# Mutating a minibinder against a YokE-like PH domain-containing protein

The target was a YokE-like PH domain-containing protein from Nocardioides: MSRGPTAADVLADCAPYLDGETELLAFVVGRALNDRLLYVVTPRAVHVIRLGSGLGGRLRPKEQLGSWPRGEVEVEDGIASVRVGPHRAKVRLSDRGQAAEVARLAATPG

The starting minibinder was: SEEAEEKLRELLSFLAAVLAKPDELSDEEMKDVKDAVDDALAELPDEGFDEDSERARTARRYWRRIRRYLRRR

The predicted pose of the binder on its target:
């Protein structure tokens, strides 16, 4: 089984969704029904990006579901989930630390 | 294997966290717990994993207790 995405993968594949920022503070992938959602925190913002089916493990962003300045969106760090605004996703146990960091940073003004 | 032991350690840590405050979890959160445990168990390798270790026994004991809580809800 391949490991989850790296920061380089996110920057390479999702750059159009990051409003010109190239620094990633935290990110995590989760599942919401049949979708994979990528949560990315940059110095200024948190973005929620819907991912398509990826051949070979590549991230295939399909749509930005939301973007907010850090600290300006409701965030939850669940026992095995993460929520940013209306977008909640289940996370793998190995990704719980990353999900918690995403939530912490997204809730904290930039 | 080191990978298998790390995954078991992560699972045990998670189960302990759930058991610390089981009544504070909503029905949706408990479903998330079940899904996360099922996924973690499916990710354990078929080999290089000692099913009789103290950590494995503890994890099974904790999971059994959590399942008991699930049935009562």
């Amino acid at each position: 089984m391949s490991r989850g995405p790296t920061a380089a993968d996110v920057l390479a594949d999702c750059a159009p969704y990051l409003d010109g920022e190239t620094e990633l503070l935290a990110f995590v992938v989760g599942r919401a029904l049949n979708d994979r959602l990528l949560y990315v925190v940059t110095p200024r913002a948190v973005h929620v990006i819907r991912l398509g089916s990826g051949l070979g493990g590549r991230l295939r962003p399909k749509e930005q579901l939301g973007s907010w300045p850090r600290g300006e969106v409701e965030v939850e760090d669940g026992i095995a989930s993460v929520r940013v605004g209306p977008h909640r996703a289940k996370v793998r146990l190995s990704d719980r630390g990353q999900a918690a960091e995403v939530a912490r940073l997204a809730a904290t003004p930039g | 294997s080191e990978e298998a032991e790390e995954k078991l350690r992560e699972l045990l840590s998670f189960l302990a966290a759930v058991l610390a405050k089981p009544d504070e979890l909503s029905d949706e959160e408990m479903k998330d717990v079940k899904d996360a445990v099922d996924d973690a168990l499916a990710e354990l390798p078929d080999e290089g994993f000692d099913e009789d270790s103290e950590r494995a026994r503890t994890a099974r004991r904790y999971w059994r207790r959590i399942r008991r809580y699930l049935r009562r809800r």

All structures and changes in binding described here were predicted by computation, and none was observed in an experiment.

1. The first step was V33T/E43P. In the binder's second helix, Val33 lay against target Ile79, and Glu43 formed a salt bridge with target Arg92. Carrying these mutations, the binder was predicted to bind far worse than the starting design. It could not be placed reliably, perhaps because threonine made a nonpolar contact polar while proline removed a charge and strained the helix.

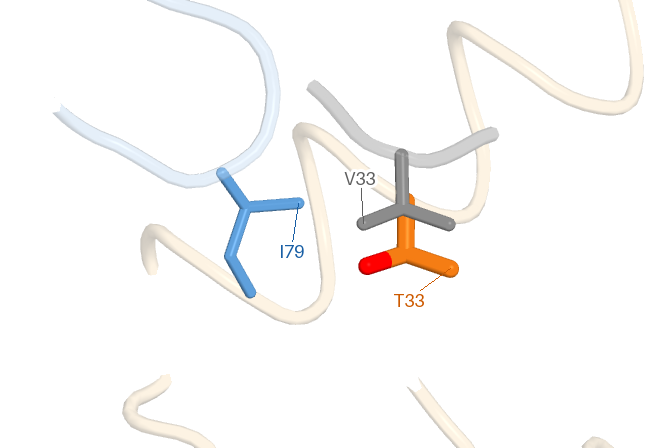
V33T beside target Ile79, with the old side chain gray, the new one orange and target residues blue. Here and below, any dashes link polar atoms that lie close in one sampled model; the description keeps to bonds found in a majority of the models.

2. E10D/A17K/E28L changed Glu10, which touched target Ser94, Ala17, which had no lasting contact, and Glu28, which paired with target Arg88. The mutations seemed to leave predicted affinity much lower, and they were dropped. No dependable complex emerged. Removing an acid and adding a lysine may have suited this arginine-rich surface poorly.

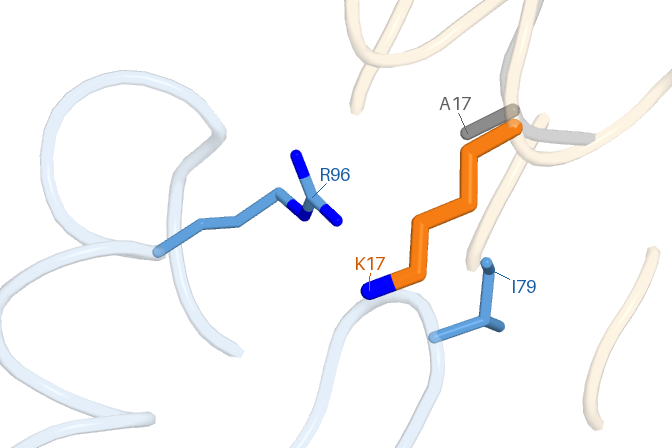
A17K with target Ile79 and Arg96.

3. E10I/E29D again replaced Glu10, beside target Ser94, and shortened Glu29, which grazed target Gly78 and Ile79. With this pair in place, the starting design was outperformed in predicted binding, and the variant became the best design so far. Ile10 reached target Leu93 as well as Ser94, Asp29 settled against Ile79, and binder Lys31 no longer sat near target Lys90. Extra nonpolar contact and less repulsion could both have helped.

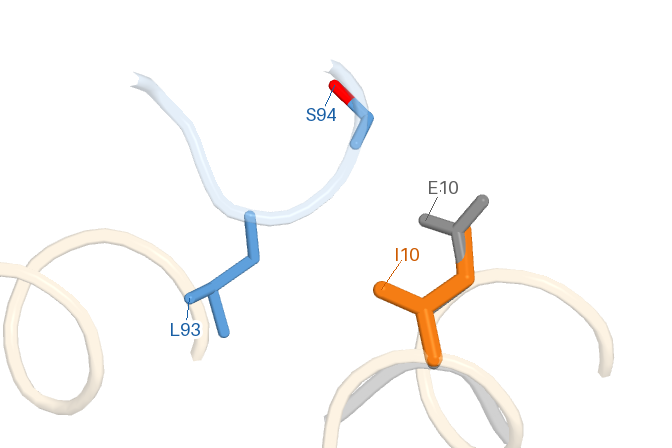
E10I with target Leu93 and Ser94.

4. D32R/E43R reversed the charges of Asp32 and Glu43, which formed salt bridges with target Arg88 and Arg92, respectively. The prediction was that binding went sharply down, and the pair was discarded. The binder's position was uncertain, but arginines facing arginines would probably have turned attraction into repulsion.

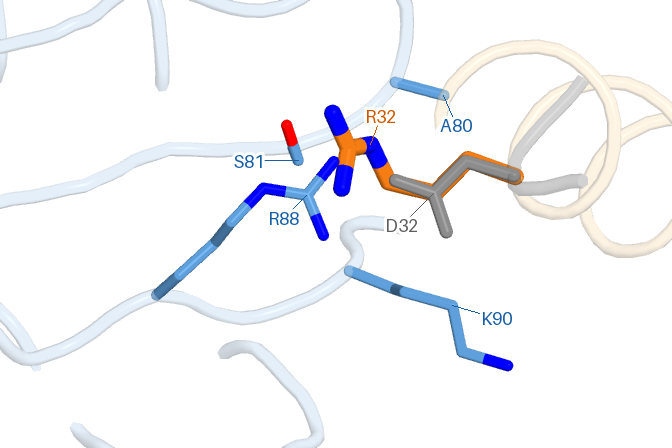
D32R laid onto the earlier design's pose, with target Ala80, Ser81, Arg88 and Lys90.

5. L11F/F14Q/E28D altered Leu11, which brushed target Leu93, Phe14, which nestled among target Ile79, Ala80, Leu93 and Arg96, and Glu28, the partner of target Arg88. Upon mutation, the complex was predicted to form far less readily, so the step 3 design stood. No trustworthy arrangement was found. Replacing a central aromatic ring with a polar amide was a plausible cause, though it was not tested alone.

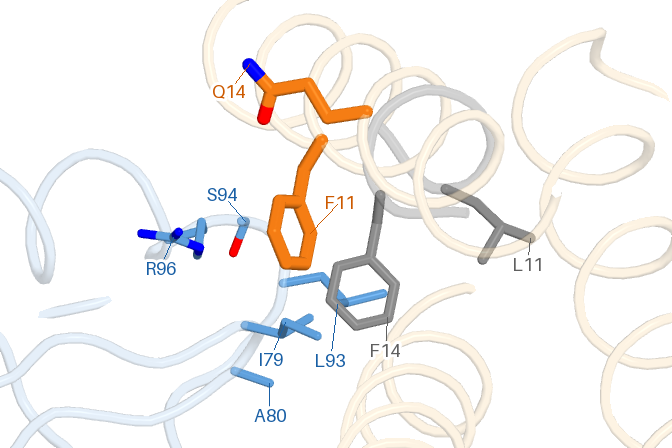
F14Q and L11F with target Ile79, Ala80, Leu93, Ser94 and Arg96.

6. I10R/L25F replaced Ile10, which rested on target Leu93 and Ser94, and the loop residue Leu25, which rested on target Ile79. Carrying both, the binder was expected to bind far worse than the best design so far and was set aside. It had no convincing placement. Arginine may have been unwelcome near a basic surface, or phenylalanine too bulky for the loop's contact.

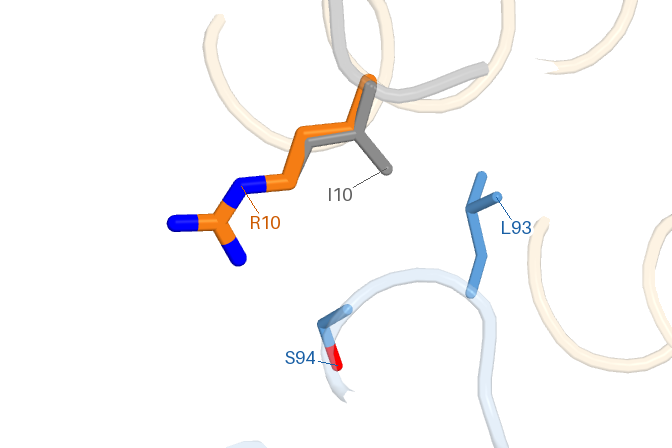
I10R with target Leu93 and Ser94.

7. L11Y/A36N/E43K changed Leu11, at the fringe of target Leu93, Ala36, directly against it, and Glu43, paired with target Arg92. The set appeared to leave computed affinity much lower and was not kept. The bound geometry remained unresolved. Lysine could have repelled Arg92, and asparagine could have crowded a nonpolar contact suited to a methyl group.

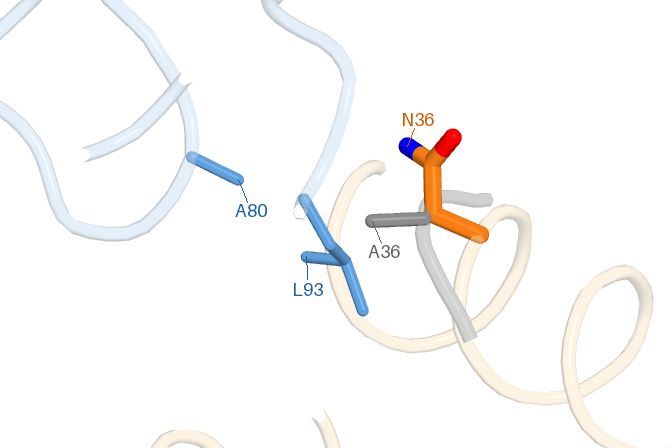
A36N laid onto the earlier design's pose, with target Ala80 and Leu93.

8. D39E/A40H enlarged neighbors in the second helix: Asp39, which had no regular partner, and Ala40, which touched target Leu93. Once these went in, the best design so far was surpassed in predicted binding, and both were carried forward. His40 stayed on Leu93, and Glu39 just reached target Arg31 and Arg92. A broader ring and a longer acid may have outweighed the return of binder Lys31 to the vicinity of target Lys90.

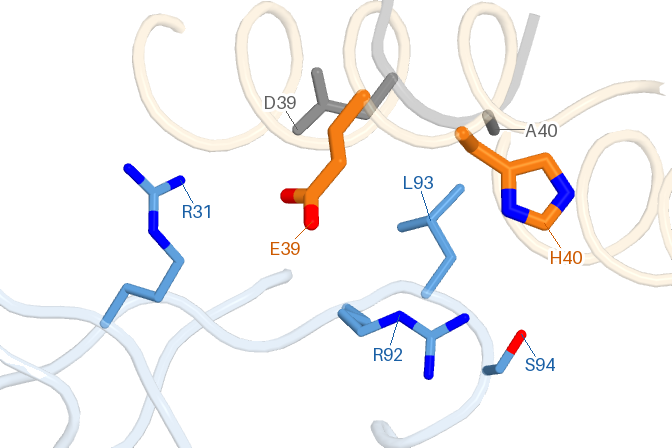
A40H and D39E with target Arg31, Arg92, Leu93 and Ser94.

9. L11I/D32R/E43D changed Leu11, which skimmed target Leu93, and the acids Asp32 and Glu43, paired with target Arg88 and Arg92. The computed call was a steep fall in binding, and the step 8 design remained. No reliable complex was obtained. As in step 4, binder Arg32 may have repelled Arg88, although the shorter Asp43 might also have fallen short of its partner.

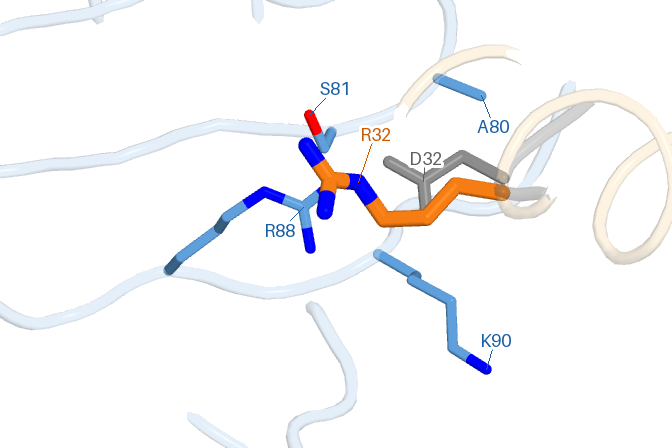
D32R superimposed on the earlier design's pose, with target Ala80, Ser81, Arg88 and Lys90.

10. D29M/D35G/E39Q neutralized Asp29, which lay on target Ile79, Asp35, which paired with target Lys90, and Glu39, which grazed target Arg31 and Arg92. After these mutations, the modelled complex formed much less readily, and they were dropped. Met29 still met Ile79 and Gln39 brushed Arg92, but Gly35 lost contact and binder Glu28 left target Arg88. Weaker electrostatic attraction was a likely reason, possibly compounded by glycine loosening the helix.

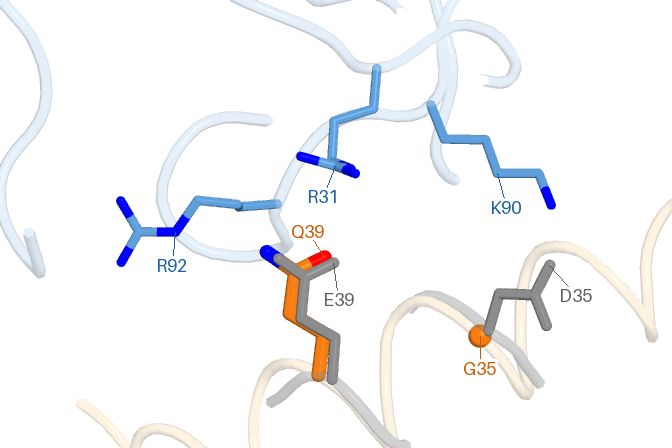
E39Q and D35G with target Arg31, Lys90 and Arg92.

11. L11M/A36G concerned target Leu93, which Leu11 touched lightly and Ala36 more fully. Carrying the pair, the binder was predicted to bind much like the best design so far, which was retained. Met11 now pressed against Leu93, while Gly36 scarcely reached it, so a gain on one helix may have offset a loss on the other.

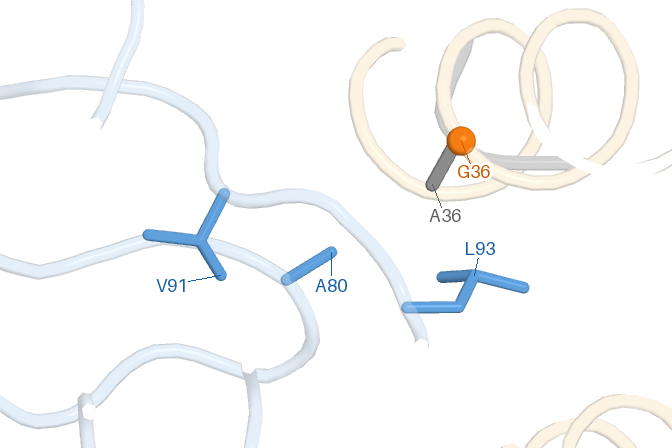
A36G with target Ala80, Val91 and Leu93.

12. V33A/E39I replaced Val33, seated on target Ile79, and Glu39, loosely touching target Arg31 and Arg92. This seemed to leave predicted affinity about where it was, and neither mutation was adopted. Ala33 only skimmed target Ile79 and Ala80, and Ile39 had no persistent contact. A new salt bridge between binder Asp29 and target Arg88 may have compensated.

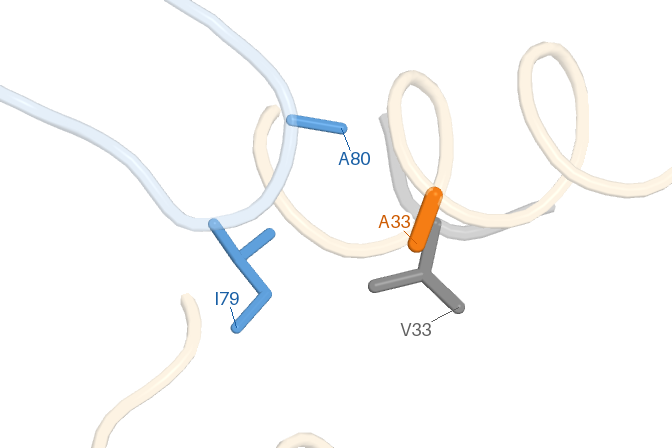
V33A with target Ile79 and Ala80.

13. A17E/P22R/E28Q changed Ala17 and Pro22, first-helix residues without stable target contacts, and Glu28, which lay along target Arg88 in a salt bridge. With these installed, the best design so far was overtaken in modelled binding, and the variant replaced it. Glu17 lay on target Ile79 and formed a salt bridge with target Arg96. Gln28 still touched Arg88, Arg22 found no partner, and binder Lys31 was again clear of target Lys90. The contacts of Glu17 offered the likeliest explanation, though its contribution was not isolated.

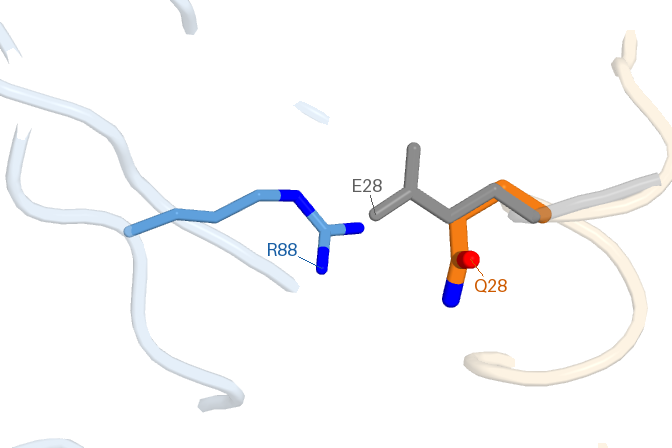
E28Q with target Arg88.

14. Q28D/A36W/H40M altered Gln28, against target Arg88, and Ala36 and His40, both against target Leu93. The forecast was a large drop in binding, so the step 13 design stayed. The variant could not be positioned with any certainty. Tryptophan was probably too large for the space alanine had occupied, but the other mutations may have shared the blame.

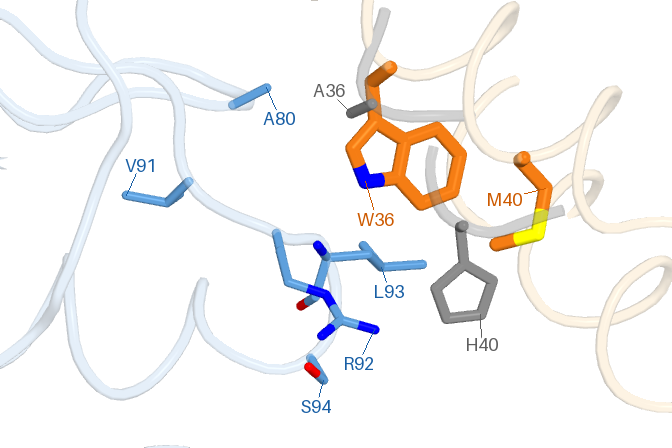
A36W and H40M with target Ala80, Val91, Arg92, Leu93 and Ser94.

15. F14H/L25R replaced Phe14, set among target Ile79, Ala80, Leu93 and Arg96, and Leu25, on Ile79. Upon this change, the complex was expected to form far less readily, and the pair was rejected. His14 kept those neighbors except Ala80, Arg25 still touched Ile79, and binder Glu39 gained a salt bridge with target Arg92. The contacts alone explained little, but burying more polar side chains against a nonpolar patch may have been costly.

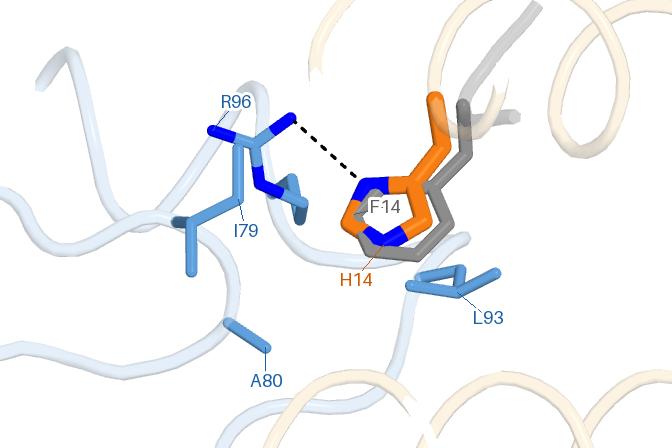
F14H with target Ile79, Ala80, Leu93 and Arg96.

16. F14M/E39G removed the Phe14 ring from the same site, along with the side chain of Glu39, by now paired with target Arg31. Carrying these, the binder was computed to bind far worse than the best design so far and was abandoned. Met14 retained target Leu93 and Arg96 but lost Ile79 and Ala80, and Gly39 had no partner. Both the narrower packing and the missing salt bridge could have mattered.

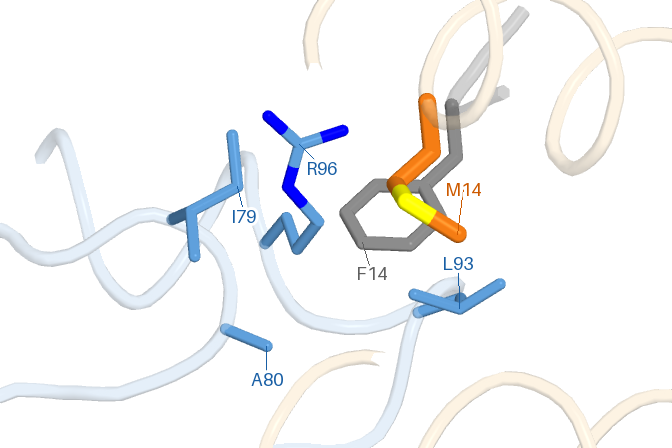
F14M with target Ile79, Ala80, Leu93 and Arg96.

17. A20R/P45K/R67Q changed Ala20, Pro45 and Arg67, one in each binder helix and none in sustained contact with the target. The mutations appeared to leave predicted affinity higher, giving a new best design so far. The new residues made no lasting contacts either, so the interface did not explain the gain. Removing proline might have steadied the second helix.

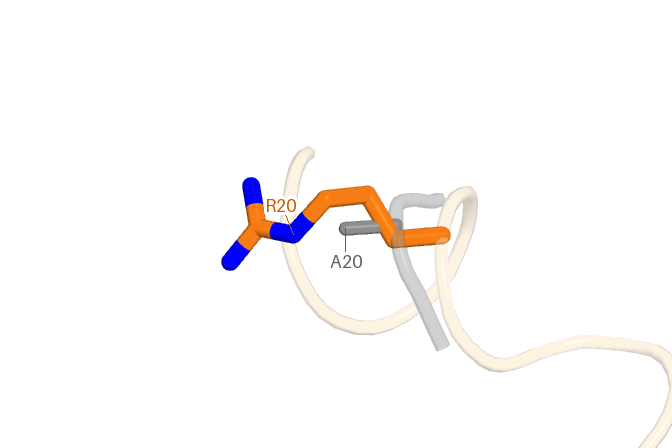
A20R, with no target residue near enough to be drawn.

18. E3K/L11Y changed Glu3, which had no regular target partner, and Leu11, which grazed target Leu93. With both introduced, the best design so far was roughly matched in predicted binding and kept its place. Lys3 remained unengaged, and Tyr11 only brushed Leu93. This tolerance of tyrosine suggested that the loss in step 7 owed more to A36N or E43K.

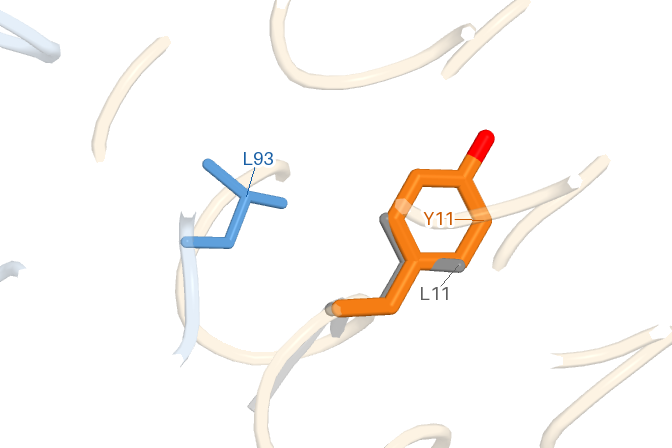
L11Y with target Leu93.

The best design overall came from step 17 and was predicted to bind far better than the start, with a confidently modelled interface. It carried E10I/A17E/A20R/P22R/E28Q/E29D/D39E/A40H/P45K/R67Q.

Its sequence was: SEEAEEKLRILLSFLAEVLRKRDELSDQDMKDVKDAVDEHLAELKDEGFDEDSERARTARRYWRRIQRYLRRR

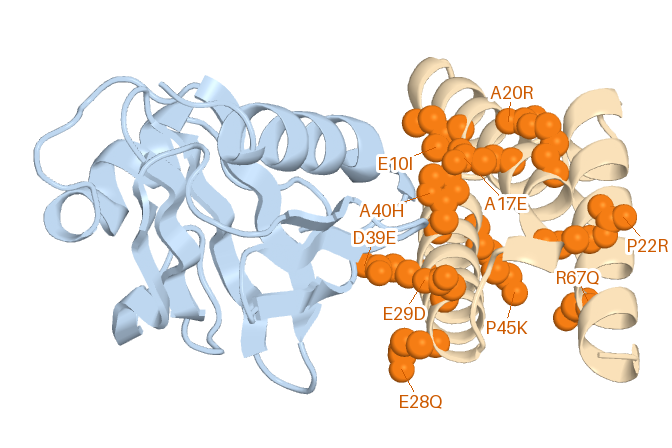
The whole final complex, with the target pale blue, the binder pale orange and side chains that differ from the start as orange spheres.

The predictions favored a binder that covered target Ile79 and Leu93 with closely fitting, mostly nonpolar side chains. Binder Phe14 spanned both, and every variant lacking it fared far worse, although none changed it alone. Binder Leu25, Asp29 and Val33 lined Ile79, while Ile10, a small Ala36 and His40 surrounded Leu93. Smaller residues at positions 33 and 36 were tolerated when other contacts appeared, and position 11 accepted methionine or tyrosine.

Around this center, the predictions favored acids facing the target's basic residues: binder Glu17 with Arg96, Asp32 with Arg88, Asp35 with Lys90, Glu39 with Arg31 and Glu43 with Arg92. The charges at binder positions 28 and 39 could be spared in some combinations. Judging from mutations made in groups, the changes to avoid were positive charge at positions 10, 25, 32 or 43, removal of several second-helix acids together, proline at 43, a larger residue at 36, and loss of the phenyl ring at 14.